# Editing a minibinder against a Gemmiger helix-turn-helix regulator

The target is a helix-turn-helix transcriptional regulator from Gemmiger, possibly just one domain of it.

Target sequence: MKINTAKIELMAAKQGMTETMLAAAMKMTPQNYYTIRRRGSCKAVTVVRIARALNCEPEEIIIPES

Starting binder: SEEERARAFGRVLDGLAELMRNDPEEFRRFLRLTRRLSRAFIEEYERSSPAERREMARELARDFPEDVEEIRRLWERLQ

Predicted complex (target, then binder):
Amino acid sequence: MKINTAKIELMAAKQGMTETMLAAAMKMTPQNYYTIRRRGSCKAVTVVRIARALNCEPEEIIIPES
Amino acid sequence: SEEERARAFGRVLDGLAELMRNDPEEFRRFLRLTRRLSRAFIEEYERSSPAERREMARELARDFPEDVEEIRRLWERLQ
Repeated sequence: MKINTAKIELMAAKQGMTETMLAAAMKMTPQNYYTIRRRGSCKAVTVVRIARALNCEPEEIIIPES
Repeated sequence: SEEERARAFGRVLDGLAELMRNDPEEFRRFLRLTRRLSRAFIEEYERSSPAERREMARELARDFPEDVEEIRRLWERLQ
């Protein structure tokens, strides 16, 4: 799934979360998170982790594909 | 237990995959209630092998048990 990494980072920053704190809230290593961010895509389970960590709905961070 | 929660959640996800095919309007209504699941998640689940489906359910049940239990309760109320 393609994800809006800029929006994810903005939402995390608004909540006072560093990238390390976001990765911890996702129950992931920072290295795993950095790979996902650089790629701009992830598994559907990872979208659930991000949405949970940011307390948002998945649709707010998913980039719809054609 | 974690394993029992994972199995129960897997049954919910299986039911949602069927609902997506058989009643798309009810499927959308349910997804909005969950706040955490998306159509894209269920589409990936449906494309996955049985082993991958079990791992997807187990992973969420392990790491987010409260969310998984809430989704299960919502599903049971619709049955």

All structures and binding changes here are computed predictions, and none is confirmed by measurement.

## 1. Binder helices 3 and 4

Would the Glu46Ala, Asp63Tyr variant hurt the binder's grip on the target?

Prediction: Yes, severely. In the current lead, the starting binder, Glu46 has no steady target contact, while Asp63 forms a salt bridge with target Arg49. Neutral tyrosine cannot supply that charge, but the variant has no reliable pose to show what happens instead.

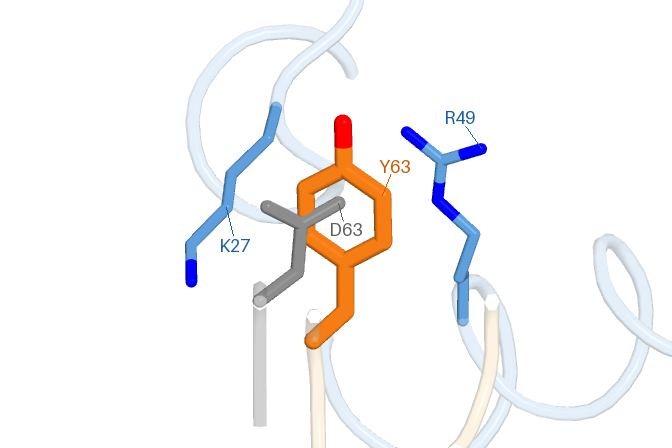
Asp63Tyr near target Lys27 and Arg49, with the old side chain gray, the new one orange and target residues blue. Only one of the repeated predictions is pictured each time, with dashes for its possible hydrogen bonds; the text goes by what most predictions agree on, which may be fewer bonds.

## 2. Helix 3 and the loop after helix 4

Does the Glu46Ala, Phe64Val variant bind less well than the current lead?

Prediction: Yes, less well. Phe64 rests against target Lys27, Arg49 and Arg52, whose long side chains offer greasy stems. Valine has less reach, but the pose is uncertain and either edit could be responsible.

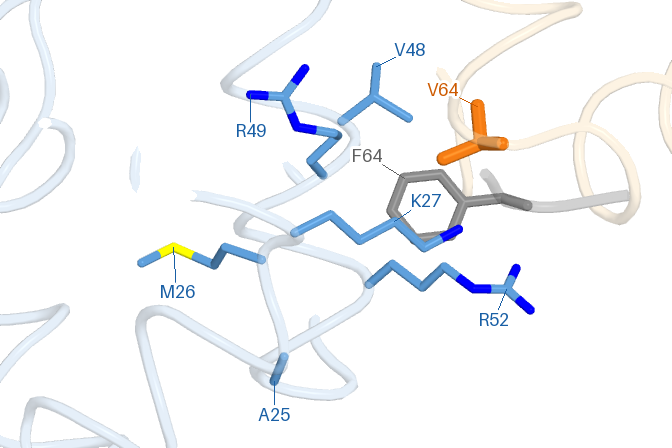
Phe64Val near target Lys27, Arg49 and Arg52.

## 3. Helix 4

Does binding get worse or better with Asp63Tyr alone?

Prediction: Much worse, most likely. No dependable pose emerges. Trading the salt bridge to target Arg49 for a bulky ring appears costly in this setting, even with Glu46 intact.

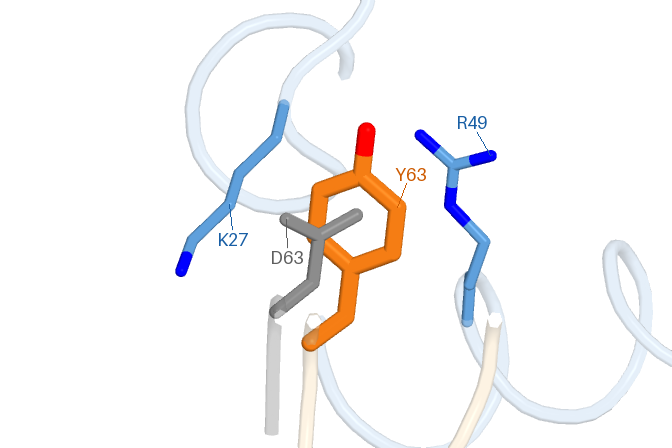
Asp63Tyr beside target Lys27 and Arg49.

## 4. Helices 4 and 5

Would Asp63Tyr with Arg72Ile loosen the binder's hold?

Prediction: Yes, greatly. Binder Arg72 has no lasting target contact, and making it hydrophobic does not rescue the tyrosine. The pose remains unresolved.

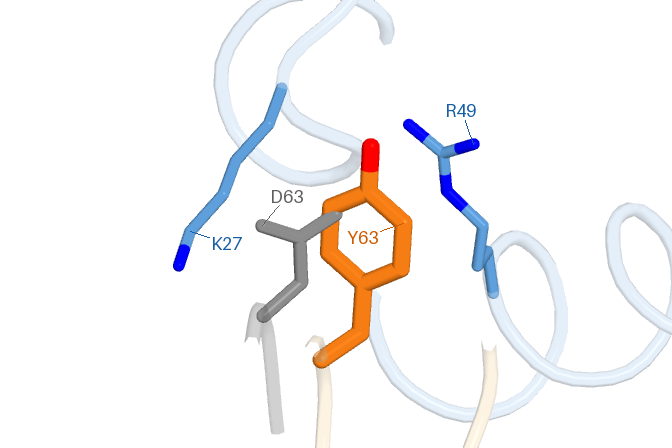
Asp63Tyr with target Lys27 and Arg49.

## 5. The loops before helix 3 and after helix 4

Does the Arg36Leu, Phe64Pro variant bind less well than the current lead?

Prediction: Yes, far less well. Binder Arg36 lies against target Arg52 and hydrogen-bonds to target Asn55. Leucine's side chain cannot make that bond, while proline removes the Phe64 ring and constrains the backbone. Either might explain why no clear pose appears.

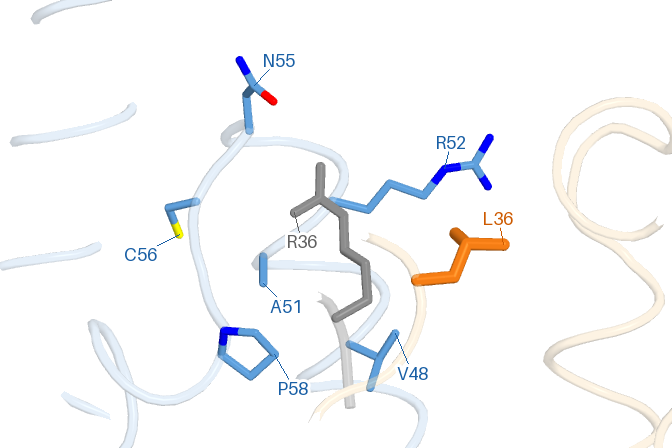
Arg36Leu near target Val48, Arg52 and Asn55.

## 6. The loop before helix 3, and helix 4

Can you tell whether Arg35Asn with Met56Tyr makes binding worse or better?

Prediction: Much worse, most likely. Binder Arg35 only grazes target Cys56, Glu57 and Pro58, while Met56 packs against target Val45. A rigid ring may fit there less well than flexible methionine, though there is no trustworthy pose to check.

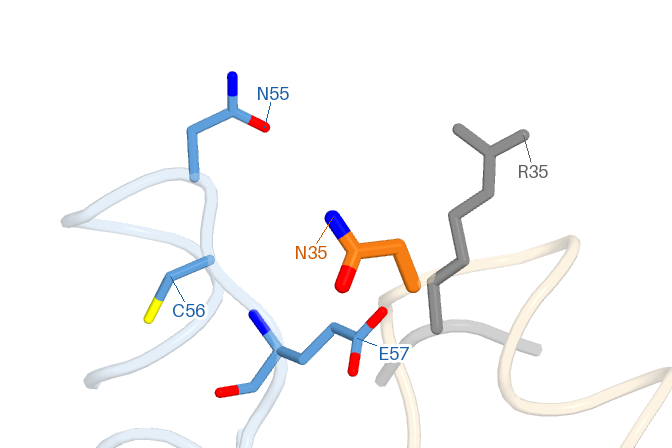
Arg35Asn near target Asn55, Cys56 and Glu57.

## 7. Helices 3 and 4

Would the Glu44Lys, Arg62Leu variant hurt the binder's grip?

Prediction: Yes, badly. Binder Glu44 touches target Ala44 and hydrogen-bonds to its backbone, and lysine cannot accept a hydrogen bond as glutamate does. Removing Arg62 should ease repulsion from target Arg49, yet the variant finds no convincing pose.

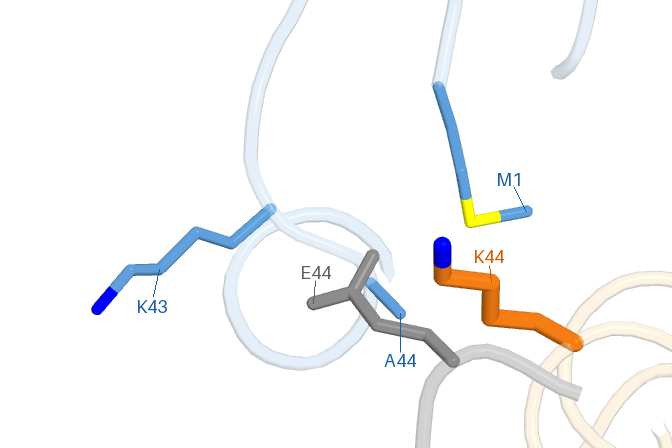
Glu44Lys near target Met1, Lys43 and Ala44.

## 8. Helices 3 and 4

Does Glu44Arg with Glu59Asp bind less well than the current lead?

Prediction: Yes, far less well. Binder position 44 again loses its acceptor. Glu59 packs against target Val45 and Arg49 and forms a salt bridge with the latter; aspartate keeps the charge but may fall short. The binder cannot be placed reliably.

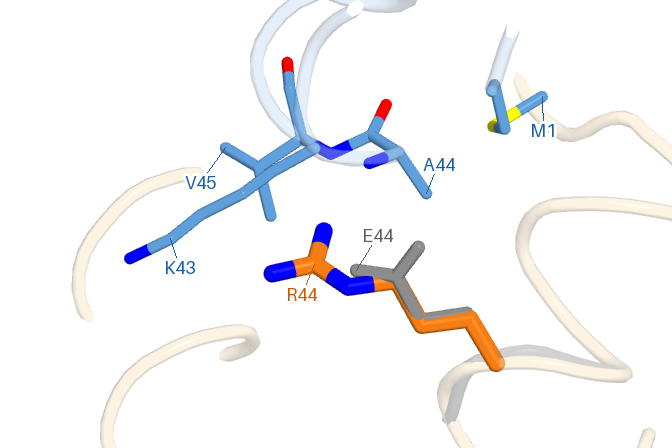
Glu44Arg, overlaid on the earlier design's pose, near target Lys43 and Ala44.

## 9. Helices 3 and 5

Is binding worse or better with Glu44Arg and Asp67Phe?

Prediction: Much worse, most likely, with no settled pose. Phenylalanine gives up the salt bridge from binder Asp67 to target Arg52. Every variant with a positive residue at 44 fares poorly, which suggests a need for the acid, although each carries a second edit.

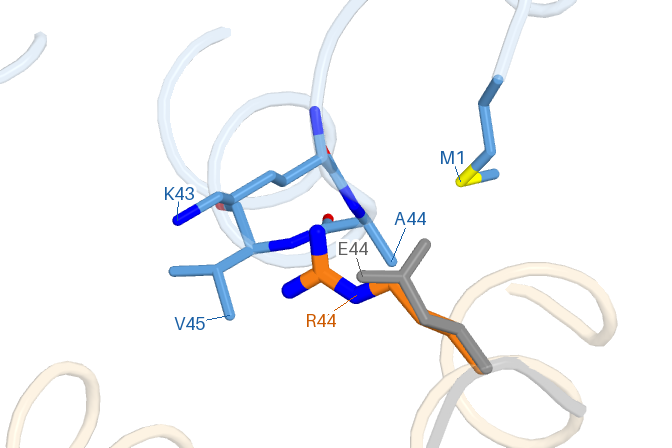
Glu44Arg, laid onto the earlier design's pose, beside target Ala44 and Val45.

## 10. Helix 4 and the loop after it

Would Asp63Tyr together with Phe64Val hurt the binder's grip?

Prediction: No, it would improve it greatly. Tyr63 gives up the salt bridge but packs against target Lys27 and Arg49. Val64 keeps phenylalanine's contacts with target Arg49 and Arg52, leaving Lys27 to the tyrosine. Since Asp63Tyr alone does poorly, the ring probably needs a smaller neighbor to fit.

Elsewhere, binder Arg35 gains a salt bridge with target Glu57, and Arg62 no longer sits near target Arg49. Binder Arg36 loses its packing against target Arg52 and its bond to Asn55. This variant becomes the current lead, and both edits carry forward.

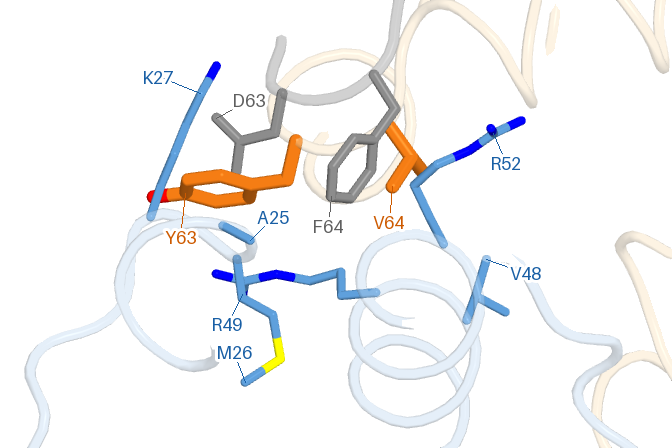
Phe64Val and Asp63Tyr near target Lys27, Arg49 and Arg52.

## 11. Helix 4

Does the Tyr63Thr variant bind less well than the current lead?

Prediction: Yes, far less well. Thr63 still touches target Lys27 and Arg49, and even adds a backbone hydrogen bond to Lys27. However, binder Arg35 loses its salt bridge, Glu59 stops packing against target Arg49, and Arg62 again approaches that like charge. The broad ring seems to support the interface better than a small polar side chain.

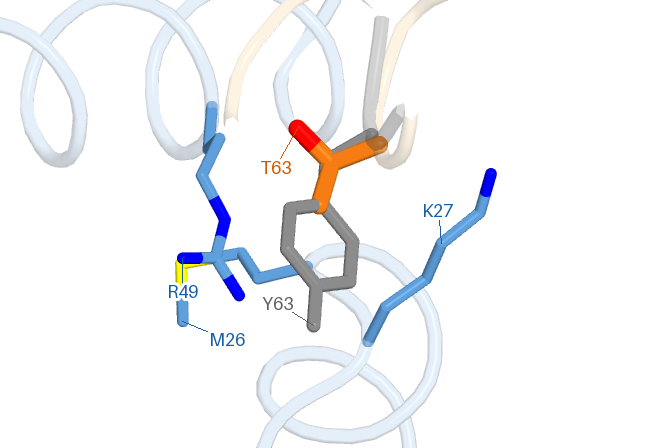
Tyr63Thr near target Met26, Lys27 and Arg49.

## 12. Helices 3 and 5

Can you tell whether Ala40Met with Asp67Leu makes binding worse or better?

Prediction: Much worse, most likely. Binder Ala40 sits against target Met1, where a longer side chain may crowd, and leucine forfeits the salt bridge to target Arg52. Without a credible pose, neither cause can be singled out.

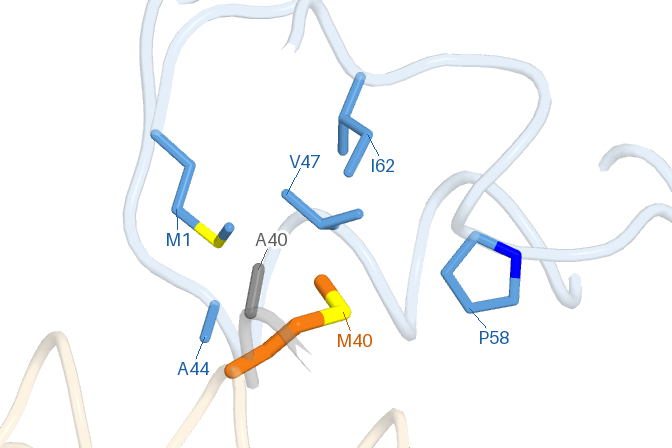
Ala40Met near target Met1, Ala44 and Pro58.

## 13. The loops before helix 3 and after helix 4

Would the Arg35Gly, Val64Met variant weaken the binder's hold?

Prediction: Yes, it would. Glycine loses the packing and salt bridge with target Glu57 and merely brushes that region. Met64 keeps target Arg52 but exchanges Arg49 for Val48. Binder Arg36 regains its contacts with target Arg52 and Asn55, and Ser38 packs against target Pro58, but these gains apparently do not cover the losses.

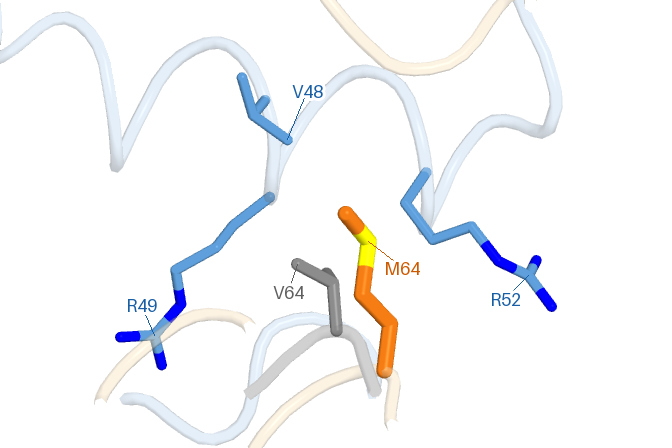
Val64Met near target Val48, Arg49 and Arg52.

## 14. The loop before helix 3

Does Arg35Tyr with Arg36Lys bind less well than the current lead?

Prediction: Yes, far less well, and the pose is uncertain. Tyrosine removes the charge that pairs with target Glu57. Lysine keeps a positive charge where binder Arg36 lies near target Arg52, so it probably relieves no repulsion.

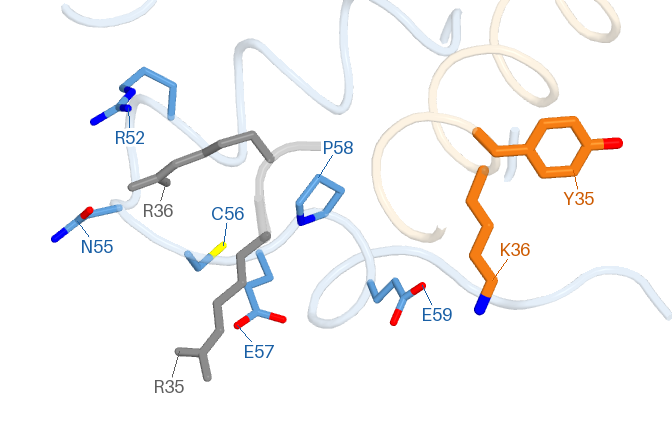
Arg36Lys and Arg35Tyr, overlaid on the earlier design's pose, near target Arg52 and Glu57.

## 15. The loop before helix 3

Does binding get worse or better with Arg36Leu alone?

Prediction: Much worse, most likely. Leucine removes the like charge near target Arg52 and packs against target Val48, while binder Glu59 loses its packing against target Arg49. These contacts hardly explain so large a drop; arginine may suit this exposed polar edge better despite its charge.

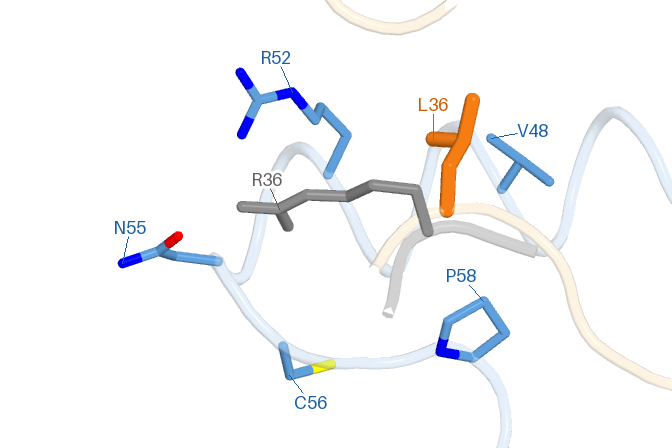
Arg36Leu near target Val48, Arg52 and Asn55.

## 16. Helix 1

Would the Asn22Arg variant hurt the binder's grip?

Prediction: No, it would improve it. Neither residue touches the target steadily, so the contacts do not explain the gain. Arginine favors helices more than asparagine does, which might steady the binder. The edit joins the current lead.

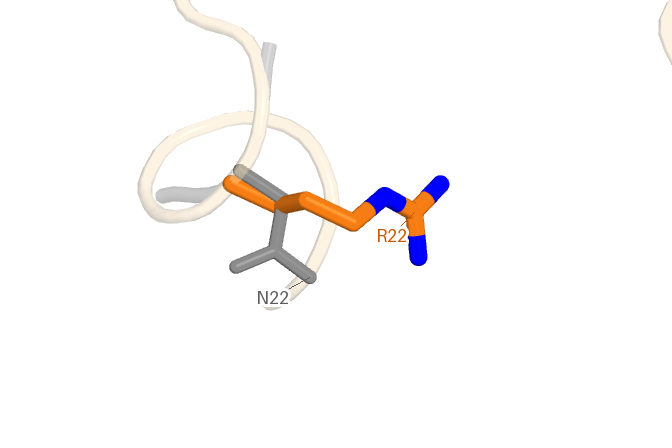
Asn22Arg, with no target residue close enough to draw.

## 17. Helix 3 and the loop before it

Does Arg35Tyr with Phe41Leu bind less well than the current lead?

Prediction: Yes, far less well. Binder Arg35 rests on target Glu57, and Phe41 covers target Ala44, Val45 and Val48. Leucine is hydrophobic but may underfill that patch. No firm pose emerges, and the tyrosine could also be responsible.

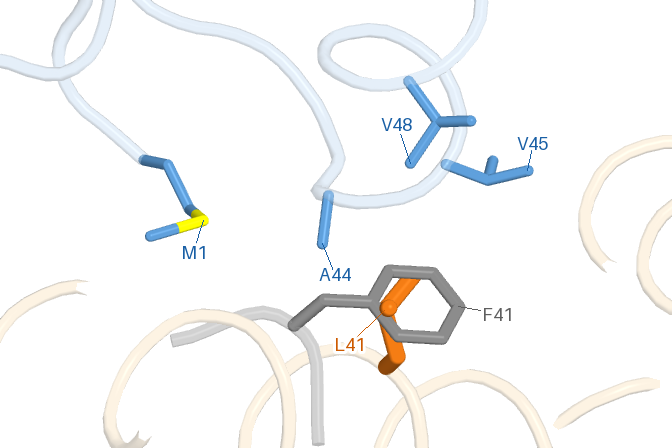
Phe41Leu near target Ala44, Val45 and Val48.

## 18. Helix 3 and the loop before it

Is binding worse or better with Arg35Tyr and Phe41Asp?

Prediction: Much worse, most likely. Aspartate would put a charge against the same nonpolar target patch, where shedding its water is costly. The pose is again unreliable, and Arg35Tyr still clouds the cause.

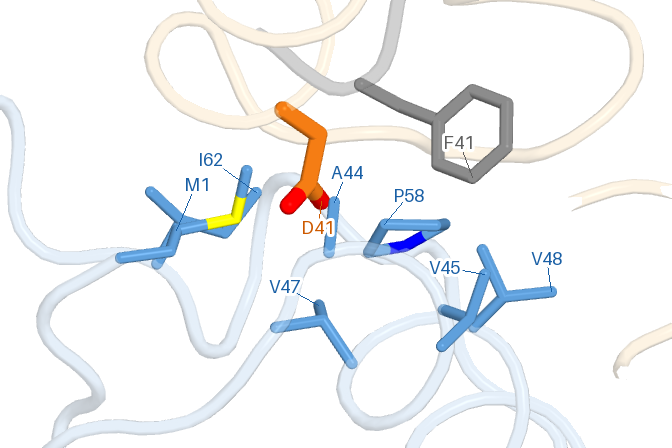
Phe41Asp, laid onto the earlier design's pose, near target Ala44, Val45 and Val48.

## 19. Helix 2

Would the Glu26Ala, Leu31Ser variant loosen the binder's hold?

Prediction: No, it would tighten it. Neither position has a steady target contact before or after. Binder Arg36, however, now packs against target Ala51 and hydrogen-bonds to Asn55 and the backbone of Cys56, while Arg35 loses its packing against target Glu57. One or both edits may let this loop settle differently. Both are kept.

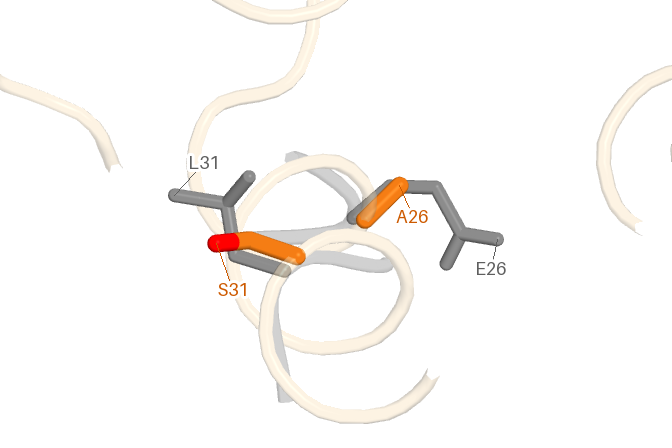
Glu26Ala and Leu31Ser, with no target residue near enough to show.

## What the predictions favor

The best design carries Asn22Arg, Glu26Ala, Leu31Ser, Asp63Tyr and Phe64Val. It is predicted to bind far better than the start, with a confidently modelled interface.

Final binder: SEEERARAFGRVLDGLAELMRRDPEAFRRFSRLTRRLSRAFIEEYERSSPAERREMARELARYVPEDVEEIRRLWERLQ

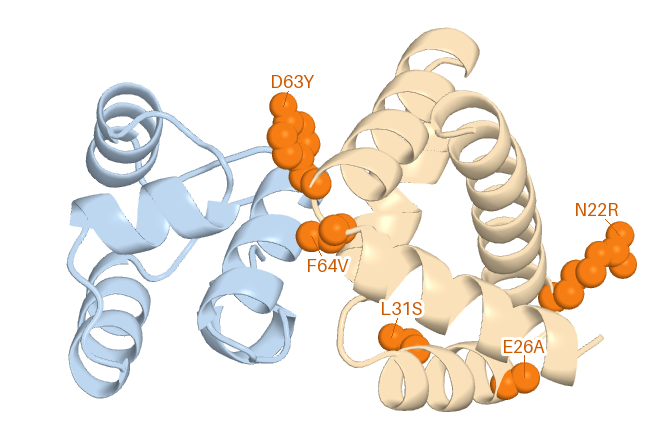
The final complex, with the target pale blue, the binder pale orange and side chains that differ from the start as orange spheres.

The predictions favor covering target Ala44, Val45 and Val48 with hydrophobic side chains, here binder Phe41, Met56 and Leu60, with small Ala40 against target Met1. Beside this patch, they favor a ring at binder position 63 paired with compact valine at 64, together covering target Lys27, Arg49 and Arg52.

Polar partners complete the modelled interface. Binder Glu44 bonds to the backbone of target Ala44, while binder Glu59 and Asp67 pair with target Arg49 and Arg52. In the loop, binder Arg35 pairs with target Glu57, and Arg36 bonds to target Asn55 and Cys56.

The clearest things to avoid are Tyr63 beside Phe64, threonine in place of that tyrosine, and leucine at 36. The predictions also lean against replacing Arg35, Phe41 or the three interface acids, and against enlarging positions 40 and 56, though that evidence comes only from paired edits.